Reading a minibinder interface, one replacement at a time

The binder covers a long helix on its target, together with neighbouring strands and a second helical stretch, a surface that mixes charged and hydrophobic side chains. The target is an antibiotic biosynthesis monooxygenase family protein from Aureivirga, possibly just one domain of it. All structures and binding effects here are model predictions, and experiments might show otherwise.

Target sequence: MKKTKDFTNCYAVIFVSERTDFDEEGYQKMAVEIENLVHKQNGFLGLDFGKDEKRITISYWETLEDIKNWKNNPRHQKAIADGKAKWYKNYSLRICKIEKSYDWELL

Starting minibinder, 69 residues: MIEVTEEEYDERLKNGQYFLVLSVEKDKNGKKVFKIVPLDPDAEDYDEETVKKLFEAFKKGEIEVPHIQ

Here is the predicted structure of the unmutated complex.
């Protein structure tokens, strides 16, 4: 498999959240639908996900404008509103510029 | 699991299908190739046993679909 693009001077969106106990099935369906859609967004480069006590999603983007366009997507806006209304206790979102990037793999 | 081209991915999405995305890679020509698991029971490539295993893993918290905000 070919390696991904060098992310230097690209952007990361760090989304850290805690879930409520409400509507797990609806949340998972929303998450699937949003992931299906994000792969079609201009400038989307990929994501990393981790979970422990909190959920951490890091998405990678070519430009700040691409992030803005994704935020303005109507289906994404509905998911954001539903998240605030029922799925999240709290969250933070931080938009970062990647100053340096490299990958390493065990051979 | 099935592999689909970007064109087929778009067509399935337009038809209201949904699916778990396992990976997105590029082929030798630079075109995107999606590895997916269809989740719609009416899809031709739907595999009930695979989806049952995935659903049980979701219930147990063993896998998660990230929310990209």

Each mutant carries one replacement in the binder and is compared with the current lead, initially the starting design.

Problem: Would Glu6 to Ala disrupt binding to the target?

Solution: No, predicted binding looks undisturbed, and the lead stands. Glu6, in the binder's first helix, forms a salt bridge with target Lys40. Alanine makes no lasting contact, so that bridge seems dispensable.

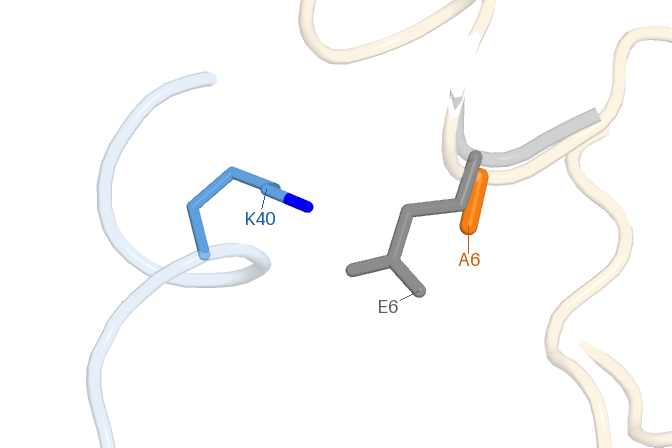
Glu6 to Ala near target Lys40, with the old side chain gray, the new one orange and target residues blue. Throughout, dashed lines are the polar contacts of just the one model drawn; the discussion ignores those that don't recur across predictions.

Problem: Does the Val24 to Thr mutant gain or lose affinity?

Solution: It loses predicted affinity and is dropped. Val24, on the binder's second strand, rests against target His39. With the similarly shaped but polar threonine, the binder cannot be placed reliably, which suggests this spot needs a nonpolar group.

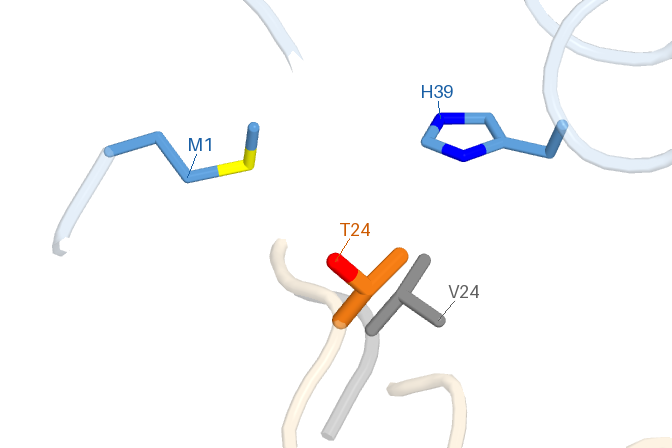
Val24 to Thr, with target Met1 and His39.

Problem: How would binding shift if the binder took on Lys32 to Arg?

Solution: It is predicted to strengthen greatly, and this mutant becomes the current lead. From the third strand, both side chains hydrogen-bond to the backbone of target His39. Arginine's broad guanidinium group may do so with better geometry, despite lying near the like charge of target Lys40. Binder Tyr18 also gains contact with target Lys29.

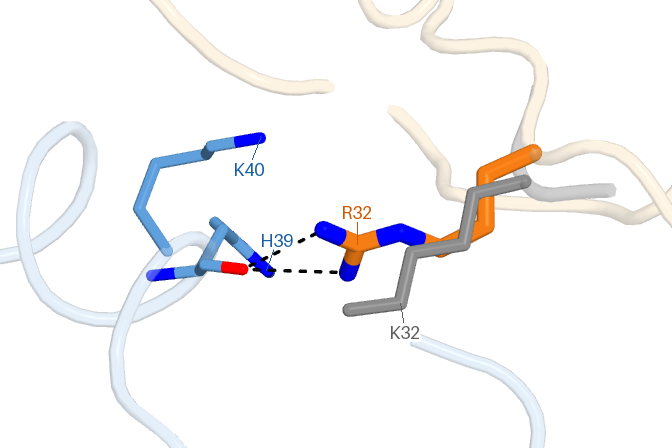
Lys32 to Arg, with target His39 and Lys40.

Problem: Does Val24 to Arg help or hurt?

Solution: It hurts predicted binding badly, so valine stays. Again no dependable binding arrangement emerges. A long, charged side chain probably cannot substitute for compact valine against target His39.

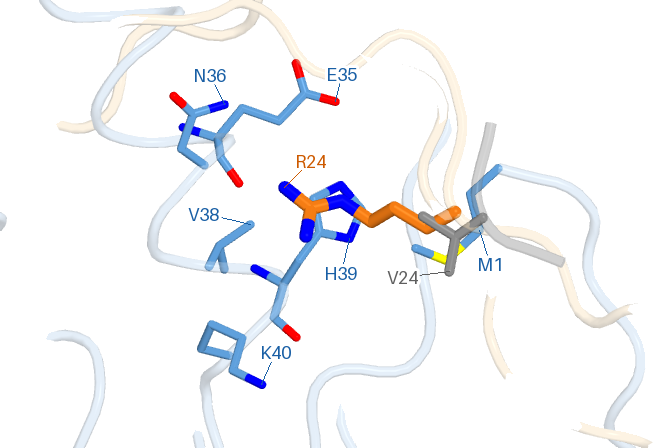
Val24 to Arg, laid onto the earlier design's pose, with target residues including Val38, His39 and Lys40.

Problem: Would the binder bind better or worse after His67 to Met?

Solution: Better, by prediction, and the mutant takes over as the current lead. In the binder's C-terminal tail, histidine touches target Phe15, Tyr27, Met30 and Tyr88, hydrogen-bonding to Tyr88 and, through its backbone, to Thr57. Methionine gives up those bonds and settles among target Tyr27, Met30, Ala31, Ile34 and Trp87. A flexible, nonpolar chain plausibly suits this greasy pocket, although neighbouring tail contacts also rearrange.

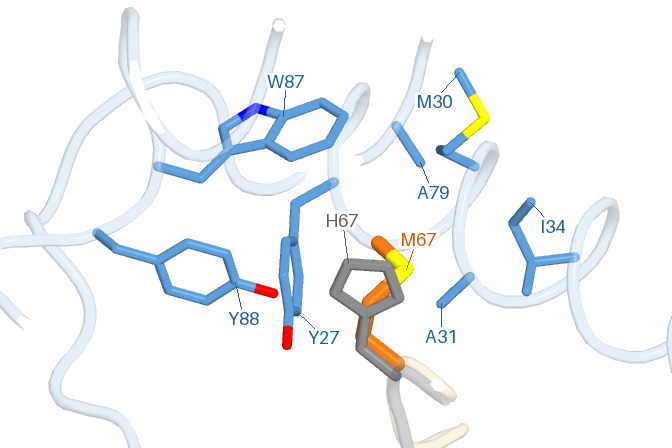
His67 to Met, with target residues including Tyr27, Met30, Ile34 and Trp87.

Problem: Should Val21 to Ala be considered a gain-of-binding mutant?

Solution: No, it loses binding in the model and is set aside. Val21, on the second strand, leans on target His39. Alanine loses that contact, and a new backbone hydrogen bond to target Asn36 apparently does not compensate.

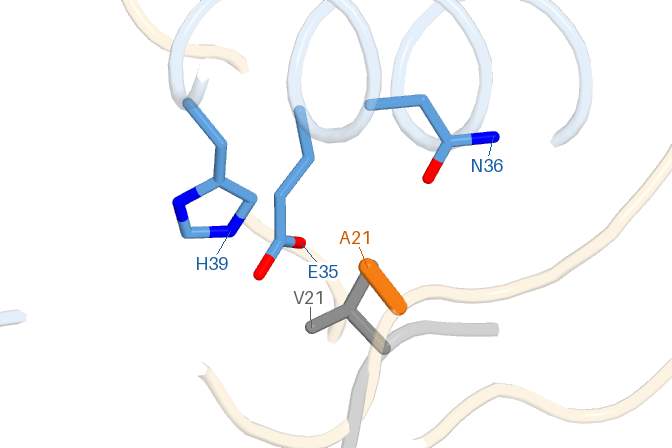
Val21 to Ala, with target Glu35, Asn36 and His39.

Problem: Would Lys26 to Glu disrupt binding?

Solution: No, computed binding is about the same, and the lead is unchanged. Neither side chain at this second-strand position engages the target persistently, which probably explains why reversing the charge matters little.

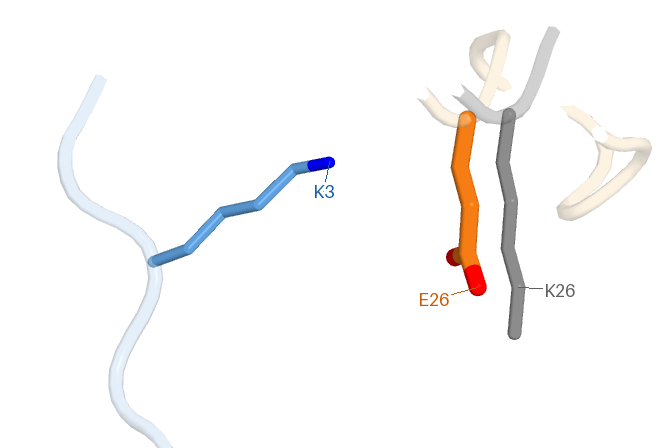
Lys26 to Glu, with target Lys3.

Problem: Does the Val65 to Arg mutant gain or lose affinity?

Solution: Neither; predicted affinity holds level, and valine is retained. In the tail, Val65 lies against target Ala31, Val32 and Glu35. Arginine keeps the Val32 contact and a backbone hydrogen bond to target Gln28, loses Ala31 and forms a salt bridge with Glu35, seemingly an even trade.

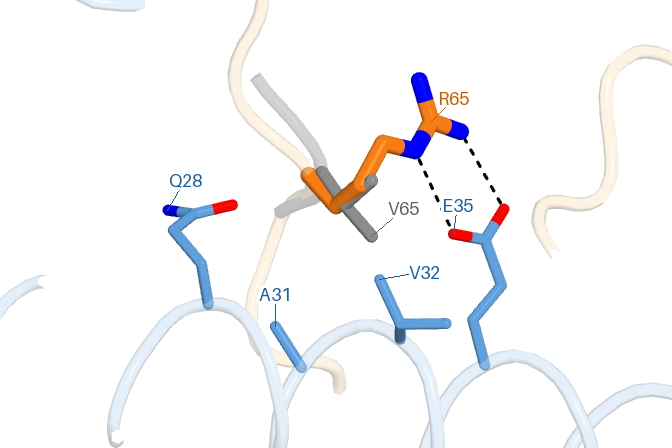
Val65 to Arg, with target Gln28, Ala31, Val32 and Glu35.

Problem: How would binding shift with Val65 to Glu?

Solution: It is expected to weaken sharply, so the lead stands. Glutamate still touches target Ala31 and Val32, but loses the backbone bond to Gln28 and puts negative charge beside Glu35. Since arginine is tolerated here, repulsion is the likely culprit.

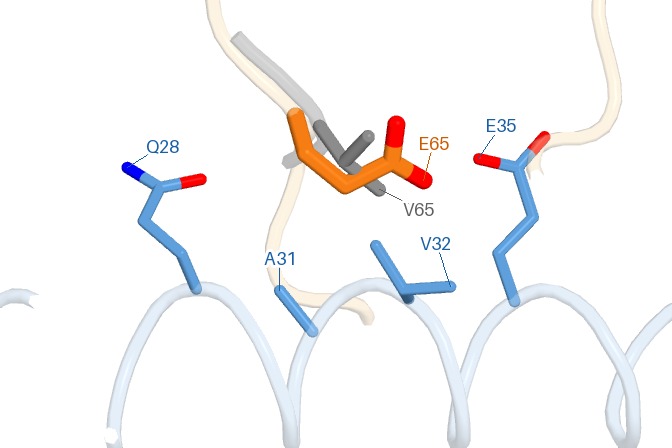
Val65 to Glu, with target Gln28, Ala31, Val32 and Glu35.

Problem: Does Arg32 to His help or hurt?

Solution: It hurts modelled binding, and arginine stays. The hydrogen bond to the backbone of target His39 disappears with nothing in its place. Histidine is probably too short to reach where both lysine and arginine can.

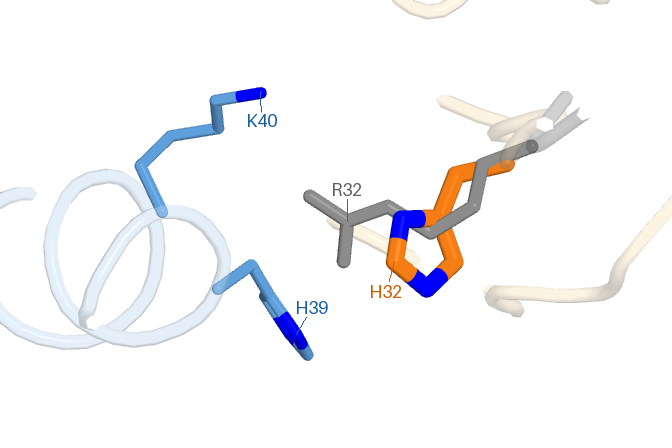
Arg32 to His, with target His39 and Lys40.

Problem: Would the binder bind better or worse after Gln17 to Tyr?

Solution: Better, the model predicts, making this mutant the current lead. Both side chains at this loop position only graze target Asn36. Elsewhere, binder Phe58 gains contact with target Gln28 while binder Leu13 leaves Asn36. The contacts do not clearly explain the gain.

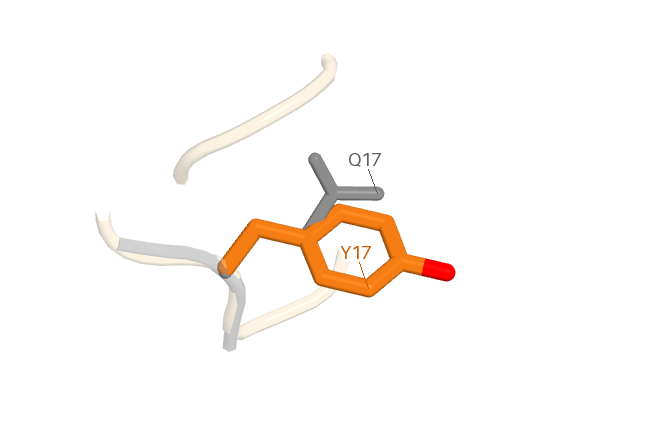
Gln17 to Tyr, with no target residue close enough to draw.

Problem: Should Tyr9 to Trp be considered a gain-of-binding mutant?

Solution: No, it suffers a large predicted loss and is dropped. Tyr9, in the first helix, hydrogen-bonds to the backbone of target Asn36 and touches Asn36 and Lys40. Tryptophan keeps all this and adds His39. However, binder Val21 loses target His39, and binder Tyr18 shifts from target Lys29 and Val32 to Asn36, so the larger ring may displace its neighbours.

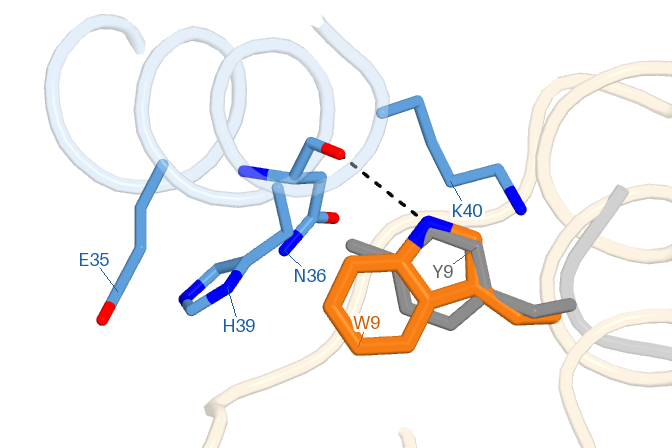
Tyr9 to Trp, with target Glu35, Asn36, His39 and Lys40.

Problem: Would Ile68 to Pro disrupt binding?

Solution: Yes, predicted binding weakens, and isoleucine stays. This tail residue nestles against target Glu35, Val38 and Leu47. Proline keeps these and adds Ile34, but binder Tyr18, Phe58 and Glu64 each lose some contact. Its rigid ring may distort the tail.

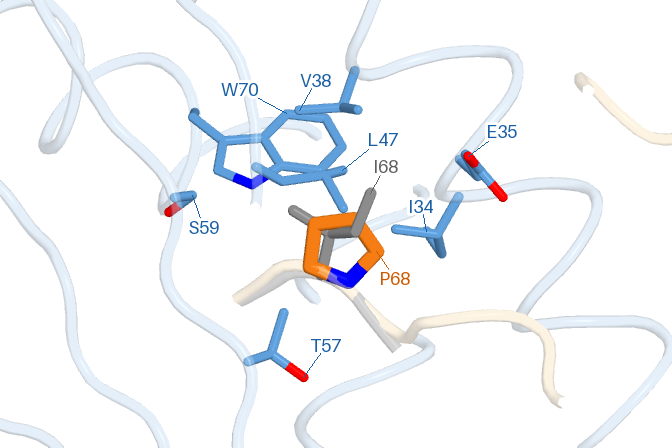
Ile68 to Pro, with target residues including Ile34, Glu35, Val38 and Leu47.

Problem: Does the Gln69 to Tyr mutant gain or lose affinity?

Solution: Neither; computed affinity is essentially unchanged, so glutamine remains. The binder's terminal glutamine touches target Phe15 and hydrogen-bonds to Trp70 and His76. Tyrosine keeps Phe15 and its backbone bond to His76, swapping the other bonds for contact with target Ile80, Tyr88, Tyr91 and Leu93. These effects appear to cancel.

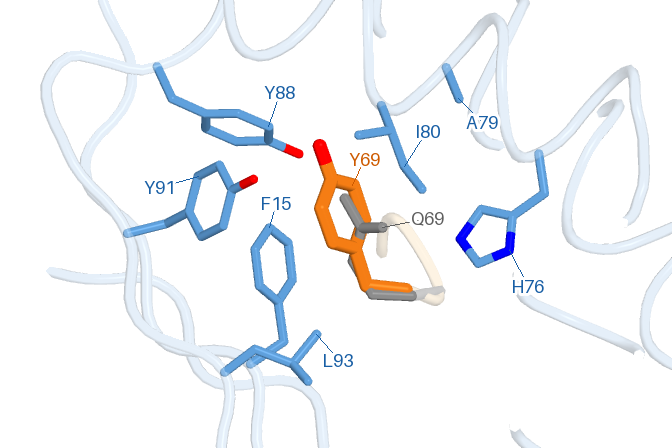
Gln69 to Tyr, with target residues including Phe15, His76, Ile80 and Tyr91.

Problem: How would binding shift with Asp10 to Gly?

Solution: It would likely weaken, according to the model, and aspartate is kept. Asp10 forms a salt bridge with target Lys40, which glycine scarcely reaches. Glycine may also loosen the first helix, so the lost bridge need not be the whole cause.

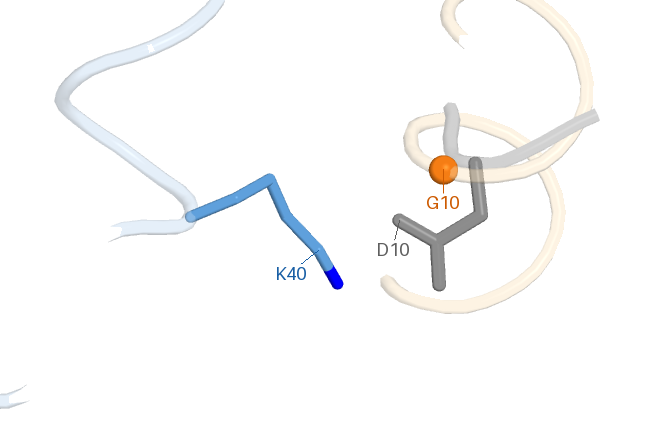
Asp10 to Gly, with target Lys40.

Problem: Does Ile68 to Lys help or hurt?

Solution: It hurts predicted binding, so the lead stands. Lysine gains a salt bridge with target Glu35 and a backbone bond to His76, but loses Val38, while binder Gln69 loses its bond to target Trp70. A charged group probably suits this largely nonpolar site less well than isoleucine.

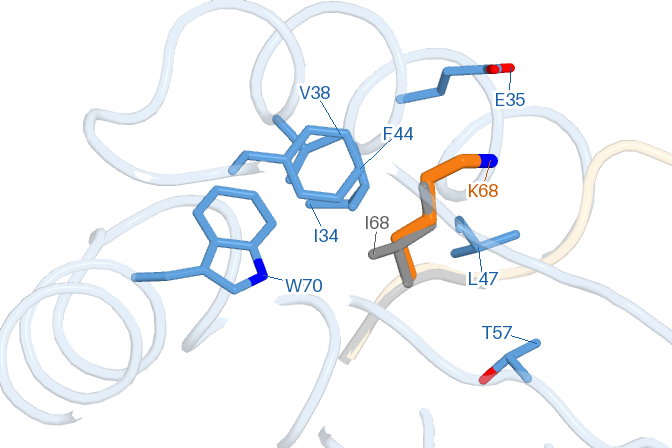
Ile68 to Lys, with target residues including Glu35, Val38 and Leu47.

Problem: Would the binder bind better or worse after Tyr17 to Ser?

Solution: Worse, by prediction, so tyrosine stays. Serine also just brushes target Asn36, but binder Tyr18, Phe34 and Phe58 lose contact with target Glu33, His39 and Gln28, respectively. As tyrosine outperforms both glutamine and serine, its ring may help indirectly by supporting the binder's shape.

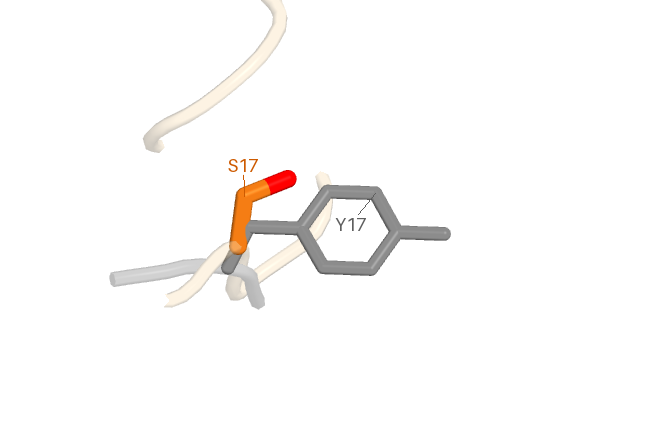
Tyr17 to Ser, with no target residue close enough to draw.

Problem: Should Pro66 to Trp be considered a gain-of-binding mutant?

Solution: No, it loses modelled binding and is not kept. Pro66 rests on target Phe49, and tryptophan spreads further, onto Gly50, Lys51 and Arg55. Meanwhile binder Glu64 stops lying against target Arg55, and binder Val65 and Gln69 lose hydrogen bonds. Added bulk or lost rigidity may unsettle the tail.

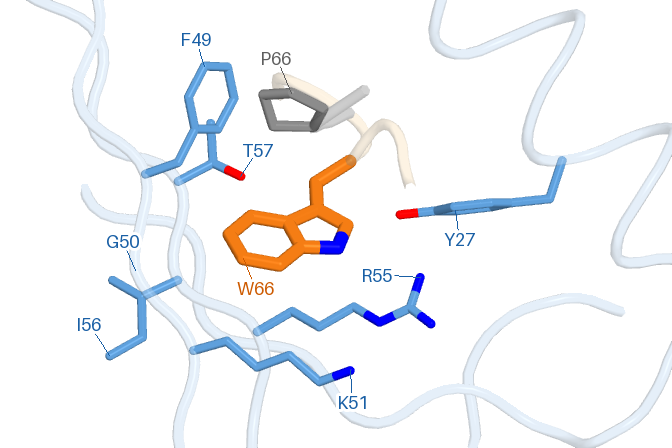
Pro66 to Trp, with target residues including Phe49, Lys51 and Arg55.

The best design overall carries Lys32 to Arg, His67 to Met and Gln17 to Tyr. It is predicted to bind far better than the start, through a confidently modelled interface.

Final sequence: MIEVTEEEYDERLKNGYYFLVLSVEKDKNGKRVFKIVPLDPDAEDYDEETVKKLFEAFKKGEIEVPMIQ

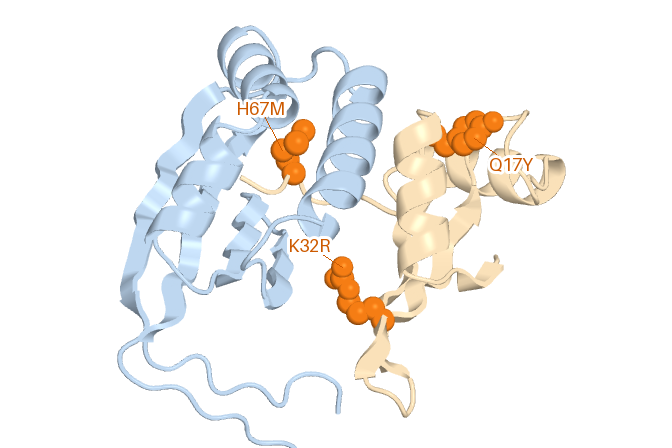
The final complex, with the target pale blue, the binder pale orange and side chains that differ from the start as orange spheres.

What does this target want? Around its Asn36, His39 and Lys40, the predictions favor valines at binder positions 21 and 24, arginine at 32 to reach the His39 backbone, tyrosine at 9 and aspartate at 10. Tyrosine is also preferred at 17, despite minimal direct contact. In the binder's tail they favor proline at 66, methionine at 67 for the hydrophobic pocket, and isoleucine at 68 against target Val38 and Leu47. Binder positions 6, 26 and 69 tolerate the replacements tried, and 65 accepts valine or arginine.

The predictions argue against polar or charged groups at binder position 24, shorter side chains at 10, 21 and 32, negative charge at 65 beside target Glu35, lysine or proline at 68, and tryptophan at 9 or 66, where touching more of the target comes with weaker predicted binding.